User: Which surface of the DUF305 domain-containing protein from an Actinomycetota bacterium does this minibinder cover?

Target: MRLRRLIAPTIALLPLVLSACSGHGAHGGAQPAATTETATGLGIDDDDVAFARGMIGHHQQAVEMADLALSPSAEASQTVRDLAVRIKAEQSPEIEQMTQWLVGWGQPVALADHDGHDMDKMTGMMTDEEMTQLAGAKGVGFDTLWLSLMIEHHRSAIEAASTAKTAGSDAGVIALADRIITS

Starting binder: RRRRRRRRFEFRLSDGTTFYFTVDDDDEDIDEFVERFLETYDLDANSSRIIFELLRALLKILAAR

Model: Mainly a helical face running from target Thr144 to Ile158, with nonpolar Trp146, Leu147, Met150 and Ile151 beside charged Glu152 and Arg155. The binder lays its second helix there, flanked by its first strand and loops. All structures and outcomes here are computed predictions, untested by experiment.

User: In the first round, are binder Ser14 to Pro and Ile61 to Val likely to hurt the interaction?

Model: No, predicted binding stays about the same. Pro14 gives up serine's hydrogen bond to target Glu152 but packs against target Arg155, while position 61 remains peripheral. The starting design remains the current lead.

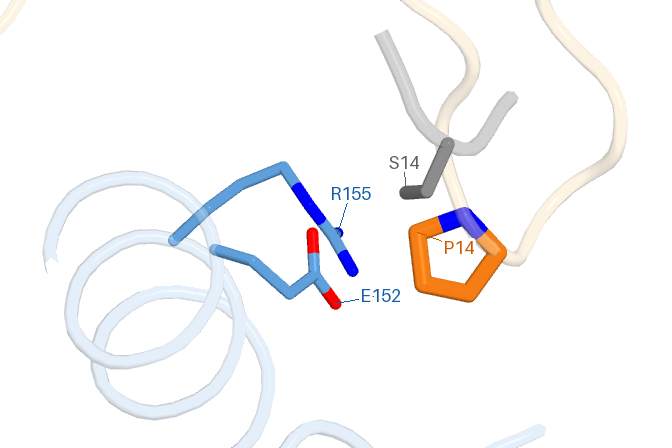
Ser14 to Pro by target Glu152 and Arg155, with the old side chain gray, the new orange and target residues blue. These views use one predicted model apiece and draw its polar contacts as dashes; the description keeps to bonds found in a majority of the models.

User: Is binding enhanced by Leu54 to Phe with Leu58 to His?

Model: No, it is predicted to diminish. Phe54 reaches further, to target Leu83 and Ile87, but the more polar His58 loses target Ile151. The binder shifts, breaking hydrogen bonds from its Ser14 and Ser48. Neither substitution is kept.

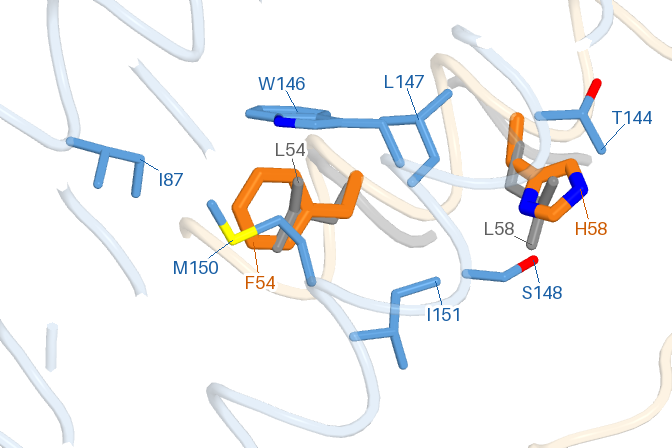
Leu54 to Phe and Leu58 to His around target Trp146, Leu147 and Ile151.

User: What verdict would you give Leu54 to Ile with Ile61 to Phe?

Model: Very unfavourable; predicted binding drops sharply, so both are discarded. Leu54 nestles against target Trp146, Met150 and Ile151, where isoleucine's earlier branching may fit poorly. The variant has no reliable placement, however, so contacts cannot explain the loss.

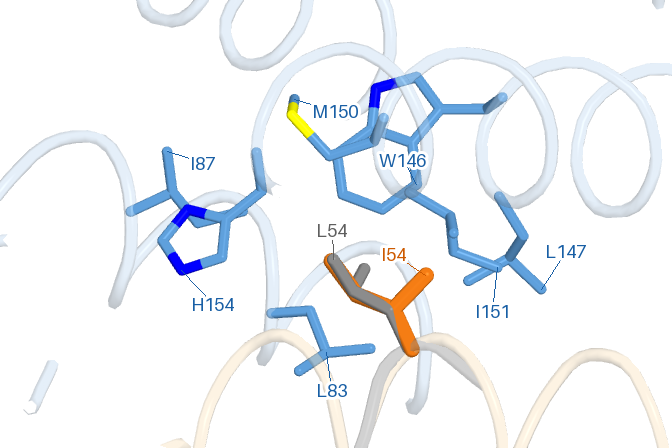
Leu54 to Ile, overlaid on the earlier pose, near target Trp146, Met150 and Ile151.

User: Is Arg65 to Gln expected to enhance or reduce affinity?

Model: Expected to do neither. Arginine's hydrogen bond to target Thr144 gives way to glancing contact with Thr144 and Val140, suggesting that bond matters little here. The current lead stands.

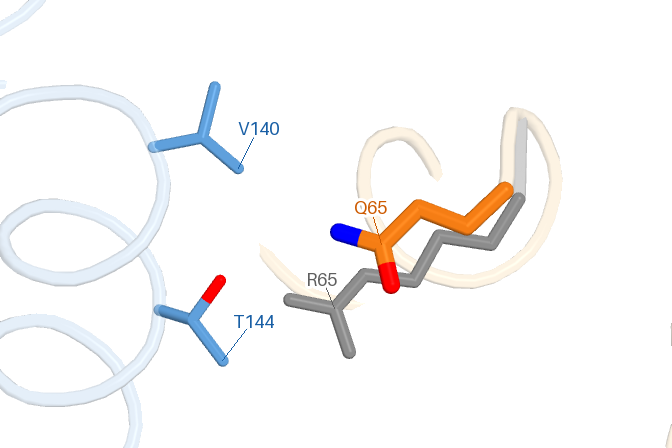
Arg65 to Gln beside target Val140 and Thr144.

User: What is the effect of Ser48 to Gly with Ile51 to Leu?

Model: Positive, by prediction, making this the current lead. Helix position 51 moves from target His154 and Arg155 to Ile151, a plausible nonpolar partner for leucine. Loop residue Gly48 forfeits serine's hydrogen bond to the backbone of target Ile181. Neither substitution can take sole credit.

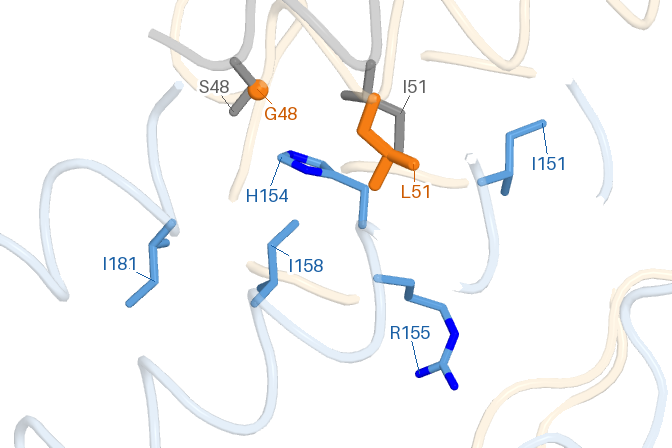
Ile51 to Leu and Ser48 to Gly near target Ile151, His154, Arg155 and Ile181.

User: Are Leu54 to Gln and Leu55 to Ile likely to hurt?

Model: Yes, predicted binding weakens, and both are dropped. Ile55 retains target Ile151, but Gln54 loses target Trp146 and Met150. A polar amide probably suits this greasy patch poorly, despite a new salt bridge between binder Glu53 and target Arg86.

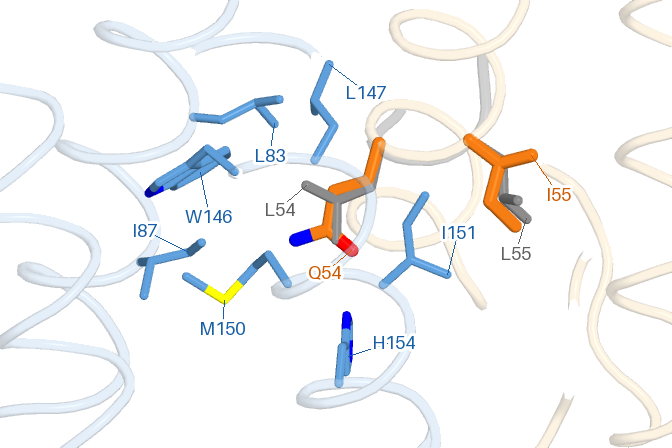
Leu54 to Gln and Leu55 to Ile near target Trp146, Met150 and Ile151.

User: Does Leu43 to Thr enhance binding?

Model: No, modelled binding diminishes, so leucine stays. This loop residue packs against target Ile181, whereas the smaller, polar threonine finds no lasting partner. The binder shifts, and its Tyr41 leaves target Arg155, suggesting leucine helps seat this region.

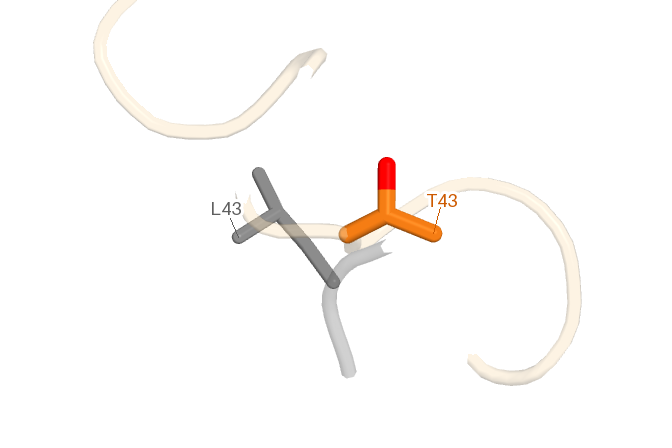
Leu43 to Thr, with the old binder overlaid on the new pose and no target residue close enough to draw.

User: What is your verdict on Phe9 to Arg with Ser47 to Thr?

Model: Neutral; predicted binding is flat, and neither is adopted. Strand position 9 has no consistent target contact either way. Thr47 only brushes target Thr182, where serine packs, but is perhaps small enough for this loop.

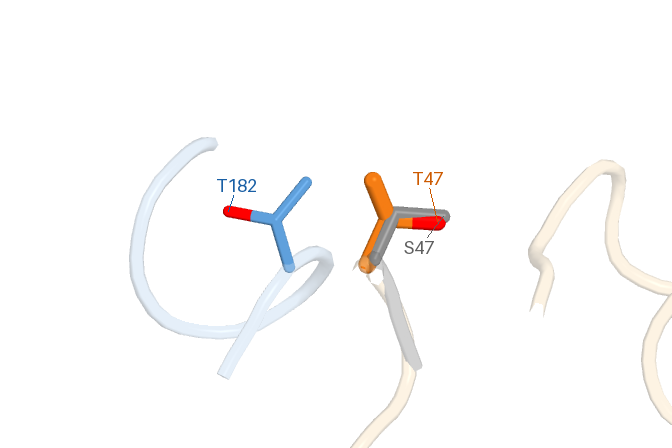
Ser47 to Thr beside target Thr182.

User: Should Phe11 to Leu raise or lower affinity?

Model: Neither is expected. In the current lead, Phe11 has no stable hold on the target, nor does its replacement, so little is at stake. Phenylalanine stays.

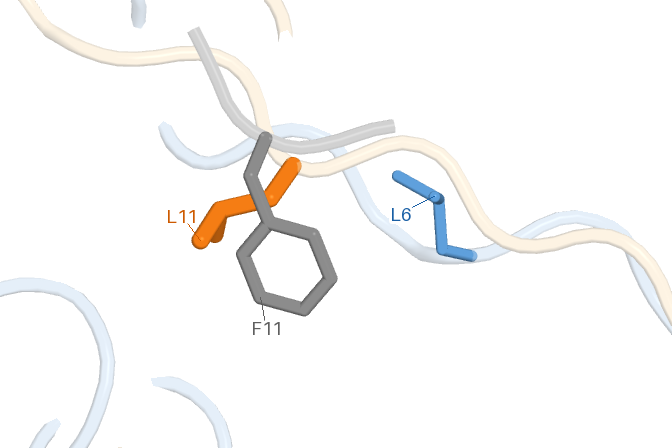
Phe11 to Leu near target Leu6, with the old binder overlaid on the new pose.

User: What is the effect of Ser47 to Leu?

Model: Strongly negative in the prediction, so it is rejected. Serine rests against target Thr182; leucine merely grazes it and target Ile181 as the binder shifts. The loop may not accommodate that bulk.

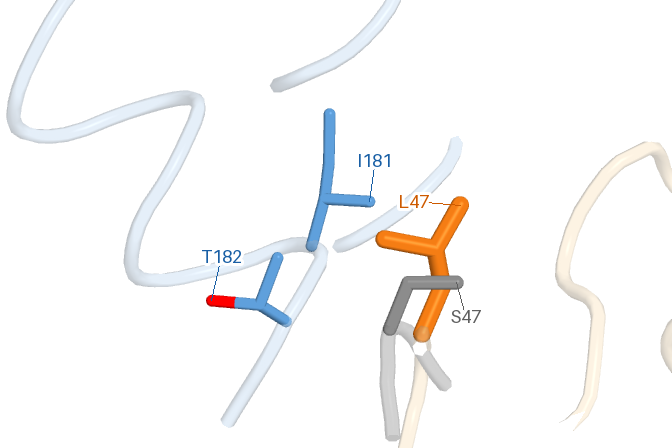
Ser47 to Leu near target Ile181 and Thr182, with the old binder overlaid on the new pose.

User: Would Phe11 to Ile with Leu54 to Phe hurt the interaction?

Model: Yes, that is the prediction, and neither is kept. Position 11 still lacks a partner. Phe54 spreads onto target Leu83, Ile87 and His154, but binder Ile50 loses Ile87. The ring may displace its neighbour, so touching more need not mean fitting better.

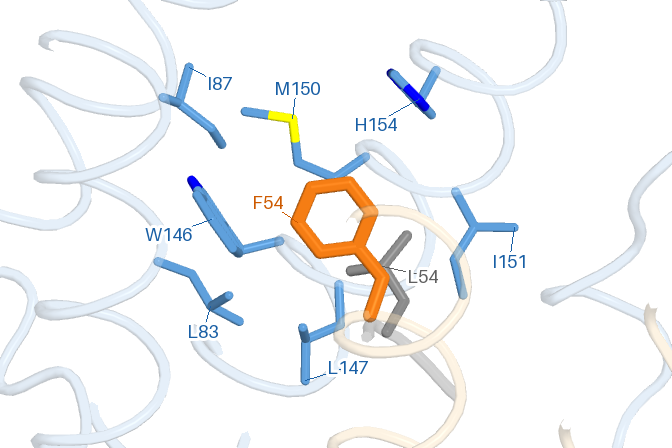
Leu54 to Phe among target Leu83, Ile87, Trp146 and His154, with the old binder overlaid on the new pose.

User: Does Arg65 to Gln enhance binding in the current lead?

Model: Yes, predicted binding improves, and this becomes the current lead. Arg65 has no regular partner here, and glutamine only skims target Val140. The gain may come from the shifted pose, where binder Ser14 hydrogen bonds to target Arg155 and binder Asp15 packs against it. Given the earlier neutral result, context seems to matter.

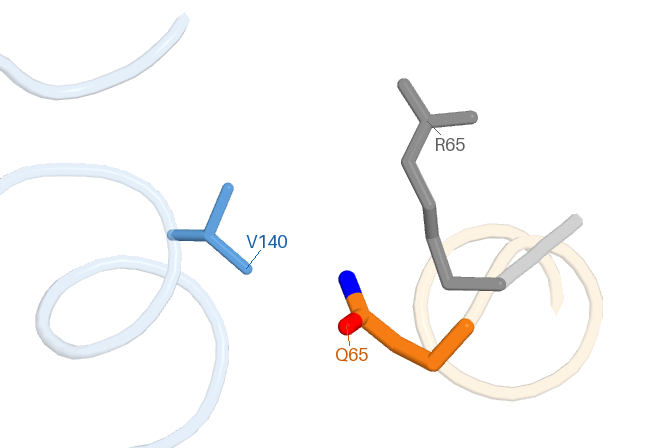
Arg65 to Gln near target Val140, with the old binder overlaid on the new pose.

User: How would you judge Tyr41 to Thr with Ala57 to Val?

Model: Very unfavourable; computed binding falls steeply, and both are dropped. Thr41 nearly loses tyrosine's contact with target Arg155, and binder Asp15 stops packing there. Val57 adds target Thr79 and Leu83 to alanine's contact with Leu147. Either the missing ring or crowding could be responsible.

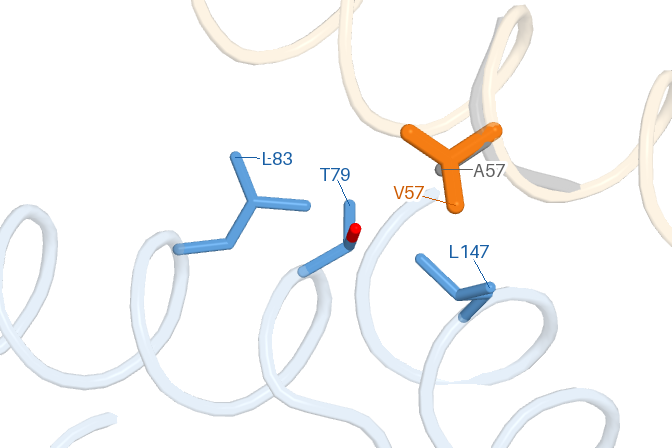
Ala57 to Val by target Thr79, Leu83 and Leu147.

User: Is Ser47 to Lys expected to enhance or reduce affinity?

Model: Expected to reduce it, so serine stays. Lysine packs against target Thr182, which serine now only brushes, but the binder moves and its Asp15 loses a salt bridge to target Arg155. Again, a large side chain seems disruptive here.

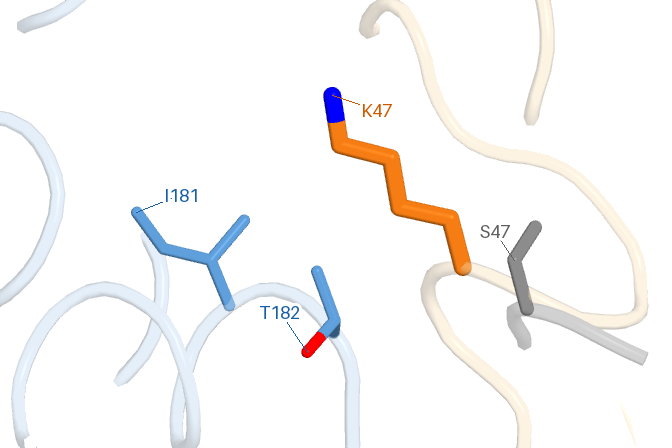
Ser47 to Lys beside target Ile181 and Thr182.

User: What do Leu13 to Val and Leu43 to Ile do?

Model: Little; the prediction is neutral, and the current lead stands. Val13 and Ile43 turn light touches into packing on target Arg155 and Ile158, respectively. Losing binder Asp15's salt bridge may offset that.

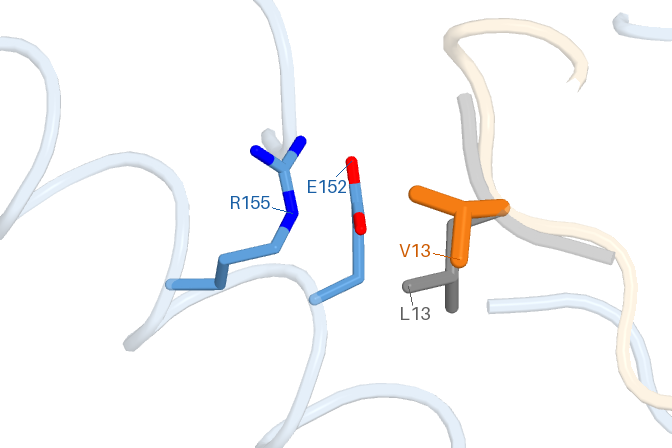
Leu13 to Val near target Glu152 and Arg155.

User: Are Leu13 to Arg and Ser47 to Leu likely to hurt?

Model: Yes, predicted binding suffers greatly, and both are rejected. Arg13 brings positive charge near target Arg155, Leu47 loses touch with the target, and binder Ser14 loses its hydrogen bonds. Repulsion is plausible, but Leu47 alone is already very damaging.

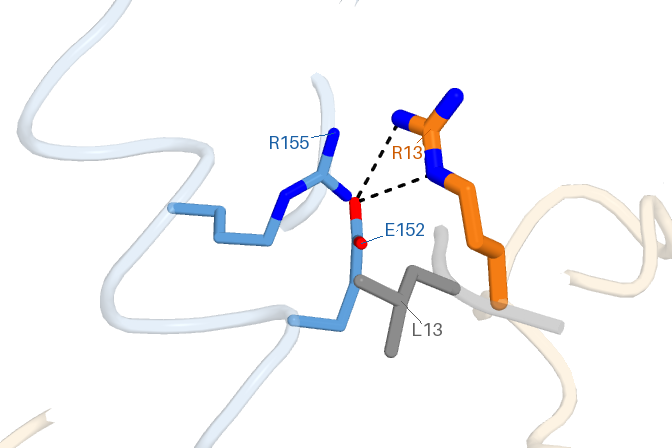
Leu13 to Arg near target Glu152 and Arg155, with the old binder overlaid on the new pose.

User: Is binding enhanced by Leu58 to Phe with Ile61 to Val?

Model: Yes, it is predicted to strengthen, and both enter the current lead. Phe58 keeps target Leu147 and Ile151 while reaching Leu3 and Ser148. Val61 takes over contact with target Thr144, and binder Phe9 and Phe11 settle onto target Leu3 and Ser148, respectively. The ring may link these nonpolar surfaces, though its contribution is not isolated.

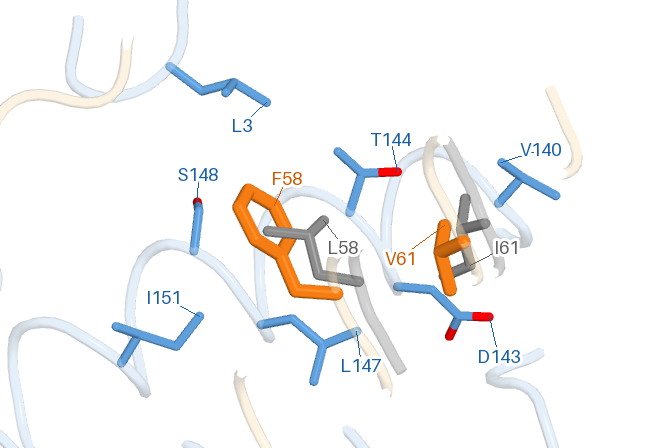
Leu58 to Phe and Ile61 to Val near target Leu3, Thr144, Leu147, Ser148 and Ile151.

User: What verdict would you give Asp15 to Ser?

Model: Very unfavourable; predicted binding plunges, so aspartate stays. Its salt bridge to target Arg155 disappears, and uncharged serine only grazes target Glu152. Binder Phe9 and Phe11 also lose packing, suggesting the charge pair steadies the neighbouring strand.

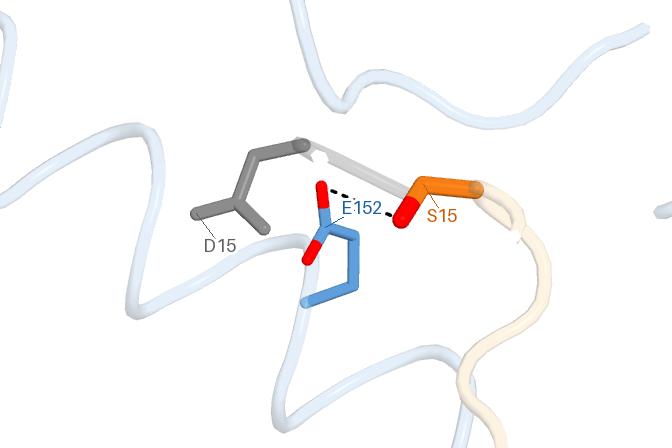
Asp15 to Ser near target Glu152, with the old binder overlaid on the new pose.

User: Which design is best overall?

Model: The one carrying Ser48 to Gly, Ile51 to Leu, Leu58 to Phe, Ile61 to Val and Arg65 to Gln. It is predicted to bind far better than the start, with a confidently modelled interface.

Final binder: RRRRRRRRFEFRLSDGTTFYFTVDDDDEDIDEFVERFLETYDLDANSGRILFELLRAFLKVLAAQ

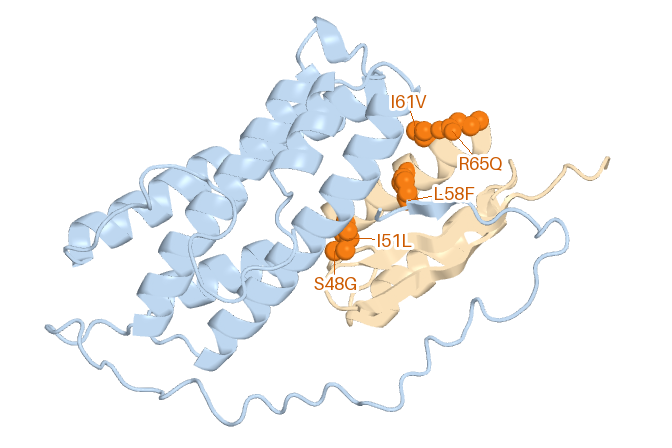
The final complex, target pale blue and binder pale orange, with substituted side chains as orange spheres.

User: What does this target want from a binder?

Model: The predictions favor a nonpolar helix face, with binder Leu51, Leu54, Leu55 and Phe58 around target Ile151, and Ile50 against target His154. Alongside, the binder's first strand pairs through its backbone with target Arg2, Arg4 and Leu6. Target Arg155 is best met by acidic binder Asp15, with Tyr41 packing nearby. The predictions also favor a nonpolar residue at binder position 43, a small one at 47 and glutamine at 65.

They argue against bulk at 47, threonine at 43 and removing Asp15's charge. Replacing Leu54 also looks risky, although every such variant includes another substitution.